Engineer: The target, an Asp23/Gls24 family envelope stress response protein from Eubacteriales, offers a site where hydrophobic side chains lie among charges and exposed backbone. A binder has to cover the former without stranding the polar groups.

Target: MDVRNSIDGSLQISNEVVAKIAKLAALEIDGVADVSSGSMQSVRGLLSKASLQKPVTVDLSDGVAVVQVHVIAKYGSKIMPVCAKVQENVKQTIQNMTGITVSRVDVIVAGLEEPAADQHK

Starting minibinder: NEEIEKIRIRFNIIQNLFNFFNRFSGKGKDARIAIRLARELIREAEGSPGLQELAKLLLEFIENPEEVSESDLEALRKRLQKFAEELEEEEQ

Predicted starting complex, target first:
């Protein structure tokens, strides 16, 4: 009986909402250092087309989402378990928060965090 | 034109968070993500006092769900509707 609430029934859920939720869900996973498309350390890397890609993309159609997330993994993390945890958390979080069905989450490891325990520069 | 689109996207996030709060108690993992999203929105809406006020109020609701009455929810819902109407008027 609460379908009369226009806020609940009139909302469009944009790709940007889904993308922001996906990024935050991925960052919760231990072993994820950042959500990034893998920016380079050099000037040449900054000019590459790879640095211009969004780290999260969403294809939302008929209430079903396909999500792709680029992550930077932490040094020493086990990549396959981390990716599996990211996939599950992103899917569950989007579905719980928005009601959108997530059919697939692709996790792309775009880089590895350097071991910089004593480096602050 | 691009600034208006940013306002619409940010308002859409607020609406989604409000609907999420209405469906759940606001506890657990998903509440933490909702809090972080609301905080990011407050920062991003620095140039839009109306949006920023709505995001701050919603953050208070999400952080303190046990203190939110039905009349509090109704008041926020009406403010969201008024903001949506104002946004449509700016298009005309």
């Amino acid at each position: 009986m609460d379908v009369r609430n226009s806020i609940d029934g009139s909302l469009q859920i944009s790709n940007e909402v889904v993308a922001k939720i996906a990024k935050l869900a991925a960052l919760e996973i231990d072993g994820v250092a950042d959500v990034s498309s893998g920016s380079m350390q050099s000037v040449r890397g900054l000019l590459s087309k790879a640095s211009l890609q969004k780290p999260v993309t969403v294809d939302l159609s008929d209430g079903v989402a396909v999500v792709q997330v680029h992550v930077i993994a932490k040094y020493g993390s086990k990549i396959m378990p981390v990716c599996a945890k990211v996939q599950e958390n992103v899917k569950q979080t989007i579905q719980n928060m928005t009601g959108i069905t997530v059919s697939r989450v692709d996790v792309i490891v775009a880089g590895l965090e350097e071991p910089a325990a004593d480096q602050h520069k | 034109n691009e600034e208006i689109e940013k306002i619409r996207i940010r308002f859409n996030i607020i609406q989604n968070l409000f609907n999420f709060f209405n469906r759940f108690s606001g506890k657990g993992k998903d509440a933490r993500i909702a809090i972080r999203l609301a905080r990011e929105l407050i920062r991003e809406a620095e140039g839009s006092p109306g949006l920023q006020e709505l995001a701050k109020l919603l953050l208070e609701f999400i952080e303190n769900p046990e203190e939110v009455s039905e009349s509090d929810l109704e008041a926020l819902r009406k403010r969201l509707q008024k903001f949506a109407e104002e946004l449509e008027e700016e298009e005309q």

Analyst: The structures and binding outcomes here are all computed, not measured.

Engineer: Would L17->G, F18->K, L37->K and Q81->M make the binder better? L17 grazes target M97, F18 has no steady partner, L37 rests on target K20 and L24, and Q81 on target I7.

Analyst: Probably not; it looks far worse, with no reliable pose. Glycine may weaken helix 1, and the lysines put charge in hydrophobic positions.

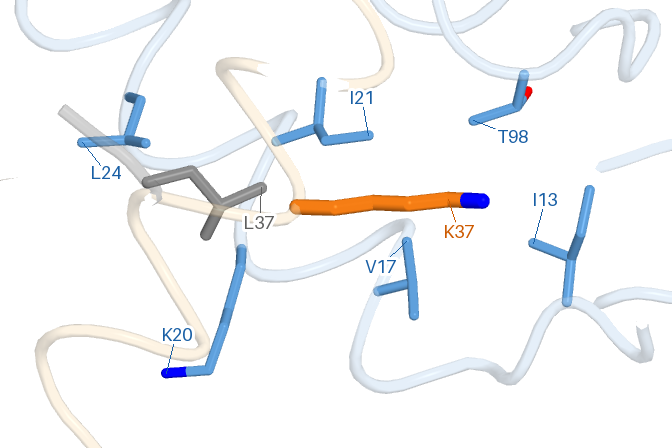
L37->K overlaid on the earlier pose near target K20 and L24, with the old side chain gray, the new orange and the target blue. Throughout, dashed lines are the polar contacts of just the one model drawn; some don't hold up in repeat predictions, and the text doesn't count them.

Engineer: Do Q15->K, N19->D, F20->D and K29->E improve or spoil binding? Q15 and N19 touch target L11, F20 meets target M97, and loop residue K29 hydrogen-bonds to target N89.

Analyst: They are predicted to spoil it badly, leaving no dependable complex. Aspartate is plausibly a poor partner for methionine.

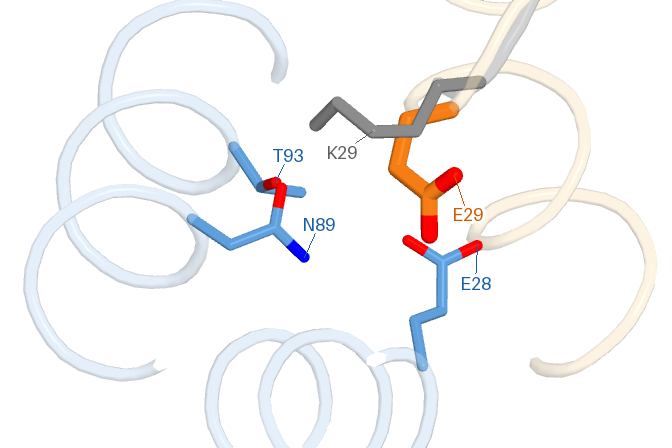
K29->E overlaid on the earlier pose near target E28, N89 and T93.

Engineer: Could R32->P, I33->L, E40->N and L80->W boost binding? R32 pairs with target E28, and I33 nestles among target L24, A25, E28, T93 and M97. E40 skims target K20 and L24, and L80 target I7.

Analyst: No, binding likely falls sharply. The placement is uncertain, perhaps because proline distorts helix 2.

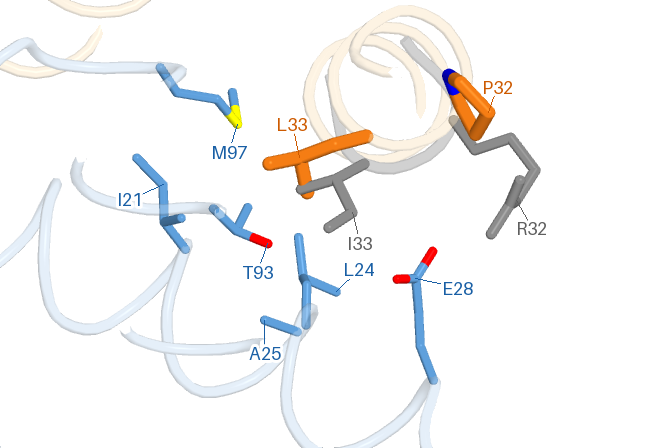
I33->L and R32->P overlaid on the earlier pose near target L24, E28 and M97.

Engineer: Gain, loss or no change from F24->V, R32->H, I33->T and E40->D? F24 lies against target N96, and the others are those same helix 2 positions.

Analyst: A large predicted loss, without a trustworthy pose. Histidine may forfeit the salt bridge, while threonine brings a hydroxyl into a mostly nonpolar patch.

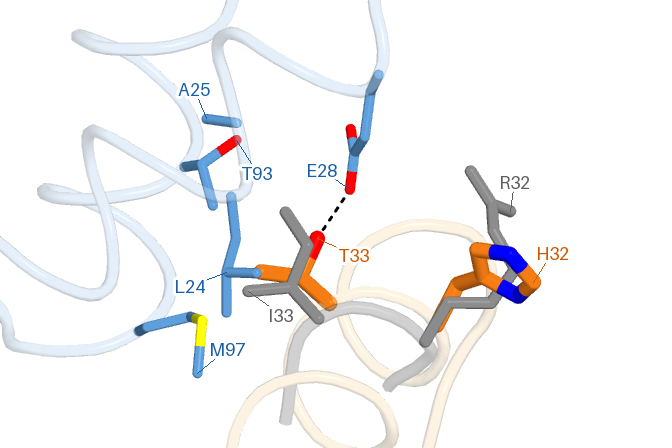
I33->T and R32->H beside target L24, E28 and M97.

Engineer: What is the net effect of L17->M, N19->M, E40->K and Q81->R? On the target, L17 borders M97, N19 meets L11, E40 borders K20 and L24, and Q81 meets I7.

Analyst: A heavy net loss is expected, with no settled complex. The new lysine might repel target K20, though its effect isn't isolated.

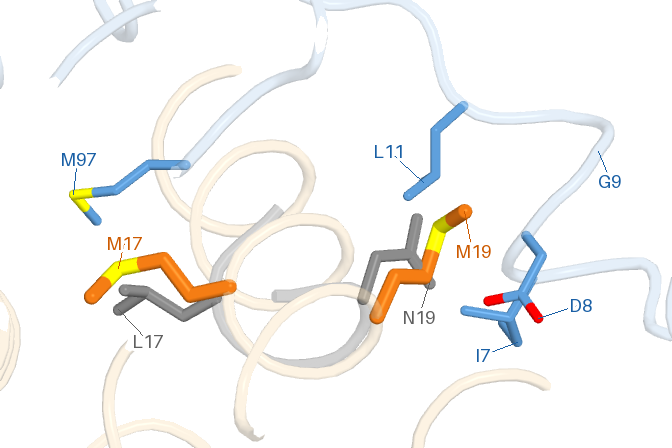
N19->M and L17->M overlaid on the earlier pose near target L11 and M97.

Engineer: So if I introduce N12->Y and A34->V, does binding go down? N12 hydrogen-bonds to target S14 and the backbone of Q12 and S14, and touches target V17. A34 grazes target M97.

Analyst: Yes, predicted binding drops steeply, and no clear pose emerges. Tyrosine probably cannot reproduce the small amide's hydrogen bonds.

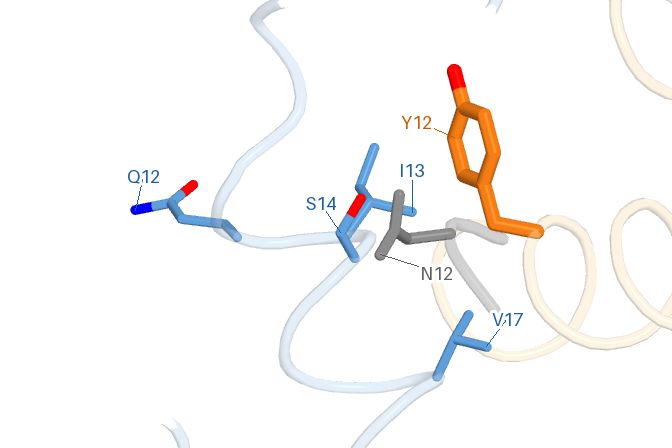
N12->Y beside target Q12, S14 and V17.

Engineer: Would N19->I, F24->Q, R32->F and E40->Y help? The old residues neighbor target L11, N96, E28 and the K20/L24 pair, respectively.

Analyst: Probably not; this variant looks far worse and has no convincing placement. Giving up the salt bridge to target E28 may contribute.

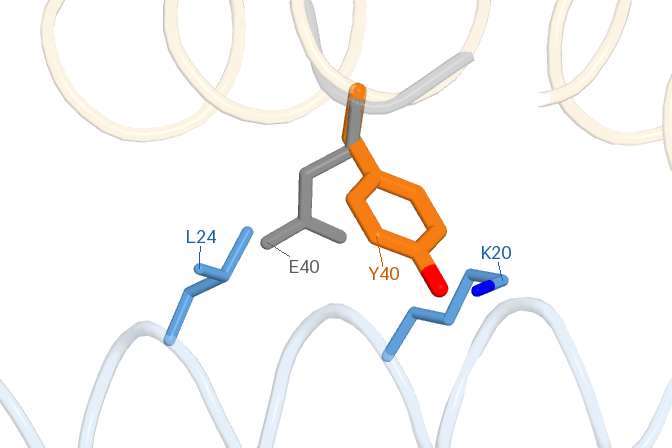
E40->Y overlaid on the earlier pose near target K20 and L24.

Engineer: Do N1->S, D30->A, I33->V and I42->V improve or spoil binding? D30 hydrogen-bonds to target N96, I33 fills the patch around target L24 and M97, and the others lack steady target contacts.

Analyst: They tend to spoil it in the prediction, so the starting design stays. V33 keeps the same partners and A30 meets target M97, but binder N12 and R23 lose bonds to the backbone of target S14 and M97. Those losses, along with D30's bond, may explain the decline.

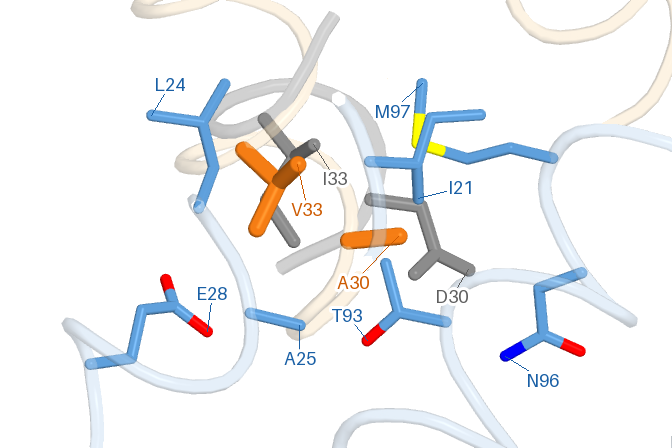
I33->V and D30->A beside target L24, N96 and M97.

Engineer: Could N16->V with I33->V strengthen binding? N16, on helix 1, leans on target V17, and I33 occupies that same patch.

Analyst: Yes, likely by a lot, and this becomes the best design so far. V16 settles against target I13, while V33 keeps its partners except target A25. Binder L37 gains target I21, and D30 packs against target N96. Replacing a polar amide with valine probably suits this hydrophobic surface, though neither substitution appears alone.

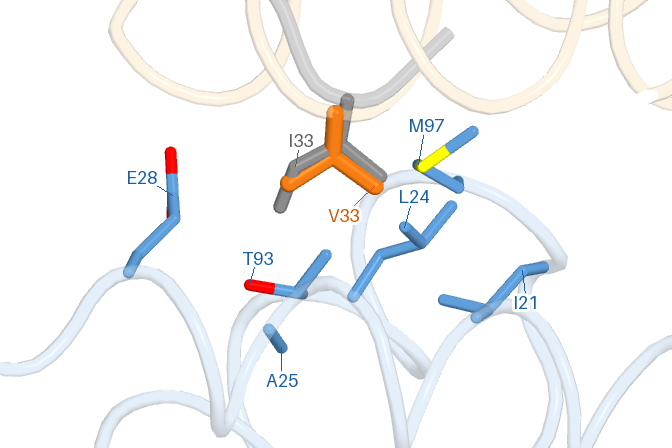
I33->V beside target L24, T93 and M97.

Engineer: Gain, loss or no change from adding N19->R, G28->N, K29->P and Q81->Y? N19 now only skims target I7 and L11, and Q81 target V3. G28 has no steady partner, and K29 hydrogen-bonds to target N89 and T93.

Analyst: A predicted gain, and all four carry forward. R19 bonds to the backbone of target S6, I7 and G9 and rests on target L11. Y81, on helix 4, covers target R4, I7 and D8, hydrogen-bonding to the last. Binder F11 and F18 also engage target I7, while N28 grazes target N96. These additions seem to outweigh the hydrogen bonds lost at binder positions 29 and 30.

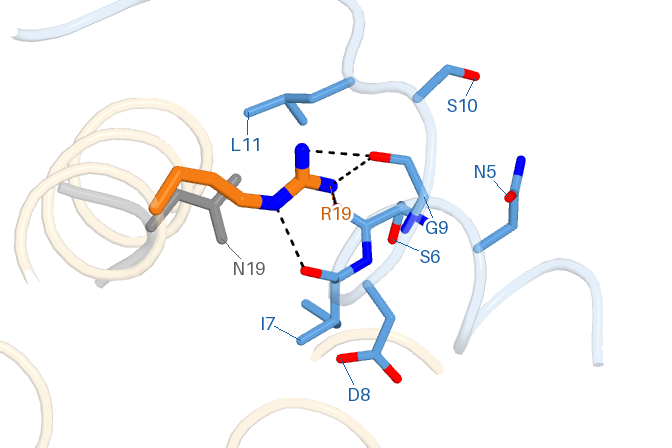
N19->R beside target S6, I7, G9 and L11.

Engineer: What is the net effect of L80->I and Y81->I on the best design so far? Both old residues touch target I7, and Y81 also holds target R4 and D8.

Analyst: Essentially none is predicted, so neither is kept. I80 still meets target I7, but I81 only brushes target V3. The contacts don't explain why this costs so little, but the tyrosine appears dispensable.

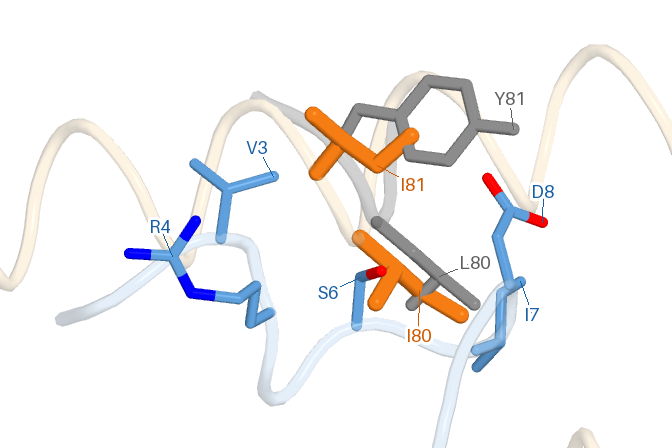
Y81->I and L80->I beside target V3, R4, I7 and D8.

Engineer: If I introduce Q15->E, L17->F, R32->K and E40->M, does binding go down? On the target, Q15 hydrogen-bonds to S6 and touches L11, L17 grazes M97, R32 pairs with E28, and E40 rests on L24.

Analyst: Yes, modelled binding plunges, with no reliable pose. Phenylalanine may crowd its neighbors, and glutamate lacks glutamine's hydrogen-bond donor.

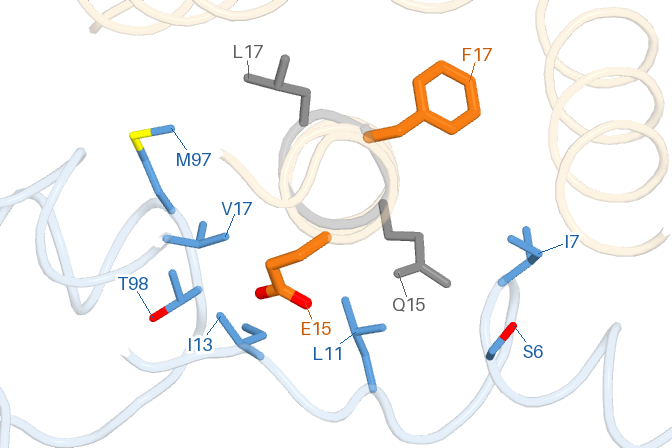
Q15->E and L17->F overlaid on the earlier pose near target S6, L11 and M97.

Engineer: Would I9->R, Q15->F, R32->N and R77->K be better? On the target, I9 meets E16, Q15 bonds to S6, and R32 and R77 form salt bridges with E28 and D8.

Analyst: Probably not; it looks much worse, and the complex is uncertain. Phenylalanine cannot keep the hydrogen bond, nor asparagine the salt bridge, which may be why.

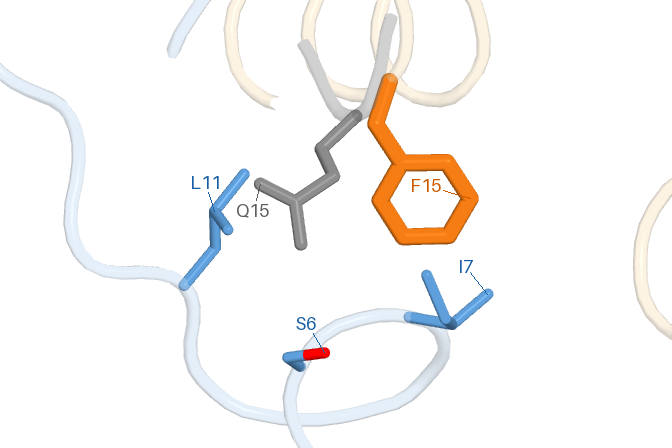
Q15->F overlaid on the earlier pose near target S6, I7 and L11.

Engineer: Do I9->L, F18->Y, R77->D and E85->F improve or spoil binding? The old residues contact target E16, I7, D8 and V3, respectively.

Analyst: They are expected to spoil it severely. No dependable pose remains, possibly because D77 faces a like charge in target D8.

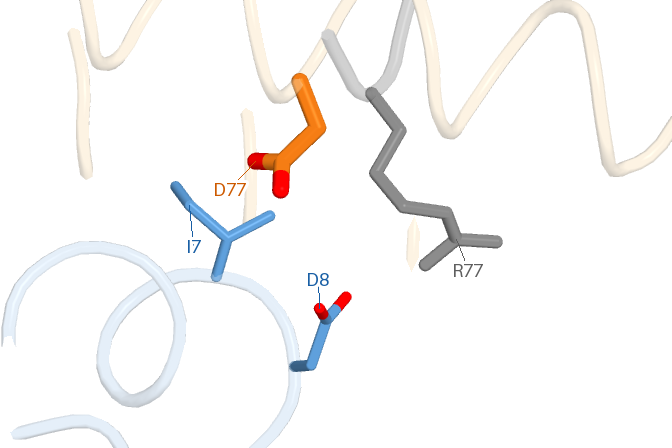
R77->D overlaid on the earlier pose near target I7 and D8.

Engineer: Could Q15->L, L17->K, F24->M and N28->K boost binding? Q15 engages target S6 and L11, L17 skims target M97, and F24 lies on target N96, which N28 brushes.

Analyst: No, it likely falls a long way, with no credible placement. Lysine at 17 may bury a charge, and leucine at 15 offers no side-chain hydrogen bond.

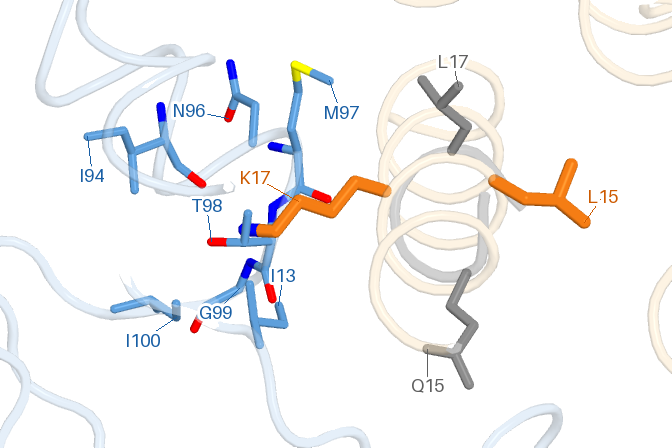
Q15->L and L17->K overlaid on the earlier pose near target I13, M97 and T98.

Engineer: Gain, loss or no change from A34->M and R36->N? These helix 2 residues sit against target M97 and L24, respectively.

Analyst: A large computed loss, leaving the pose unresolved. Methionine may not fit alanine's space, and asparagine may be too short to cover target L24.

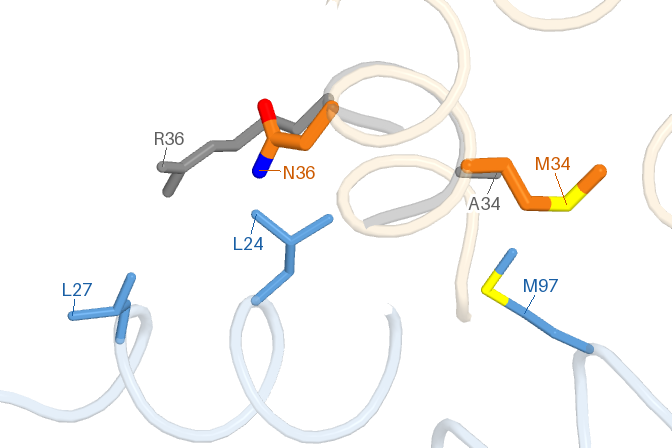
R36->N and A34->M overlaid on the earlier pose near target L24, L27 and M97.

Engineer: What is the net effect of I9->H and Q15->M? I9 rests on target E16, and Q15 bonds to target S6 while touching target L11.

Analyst: A large net loss is predicted. H9 touches target E16 and V17, and M15 target I7 and L11. However, the hydrogen bond to target S6 disappears, as do those from binder N12 to the target S14 side chain and R19 to the target I7 backbone. The new packing apparently cannot compensate.

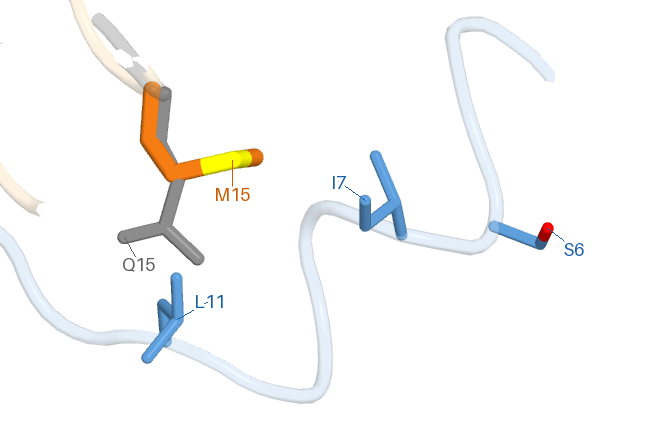
Q15->M beside target S6, I7 and L11.

Engineer: Which design comes out best?

Analyst: The one with N16->V, N19->R, G28->N, K29->P, I33->V and Q81->Y. Its interface is confidently modelled, and it is predicted to bind far better than the start.

Its sequence: NEEIEKIRIRFNIIQVLFRFFNRFSGKNPDARVAIRLARELIREAEGSPGLQELAKLLLEFIENPEEVSESDLEALRKRLYKFAEELEEEEQ

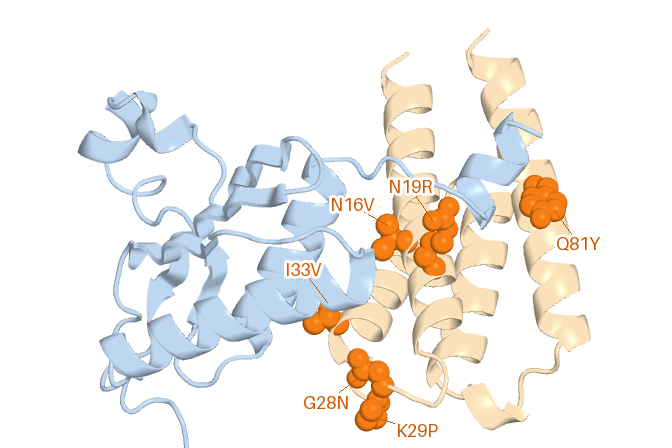
The final complex, with the target pale blue, the binder pale orange and side chains that differ from the start as orange spheres.

Engineer: So what does this target want from a binder?

Analyst: The predictions favor compact hydrophobic residues in the middle: binder V16 on target I13, and V33, A34 and L37 across the surface formed by target I21, L24 and M97. Binder F20 also covers target M97, while F11, F18 and L80 gather around target I7.

Around that packing, they favor hydrogen bonds to the target backbone from binder N12, R19 and R23, and an amide at 15 for target S6. Binder R32, E44 and R77 complement the charges of target E28, K20 and D8. Positions 80 and 81 tolerate isoleucine together.

They argue against charges in hydrophobic positions, bulk at binder 12 or 34, proline within helix 2, and trading hydrogen bonds or salt bridges for extra packing. Because the substitutions come in groups, each single-position preference remains an inference.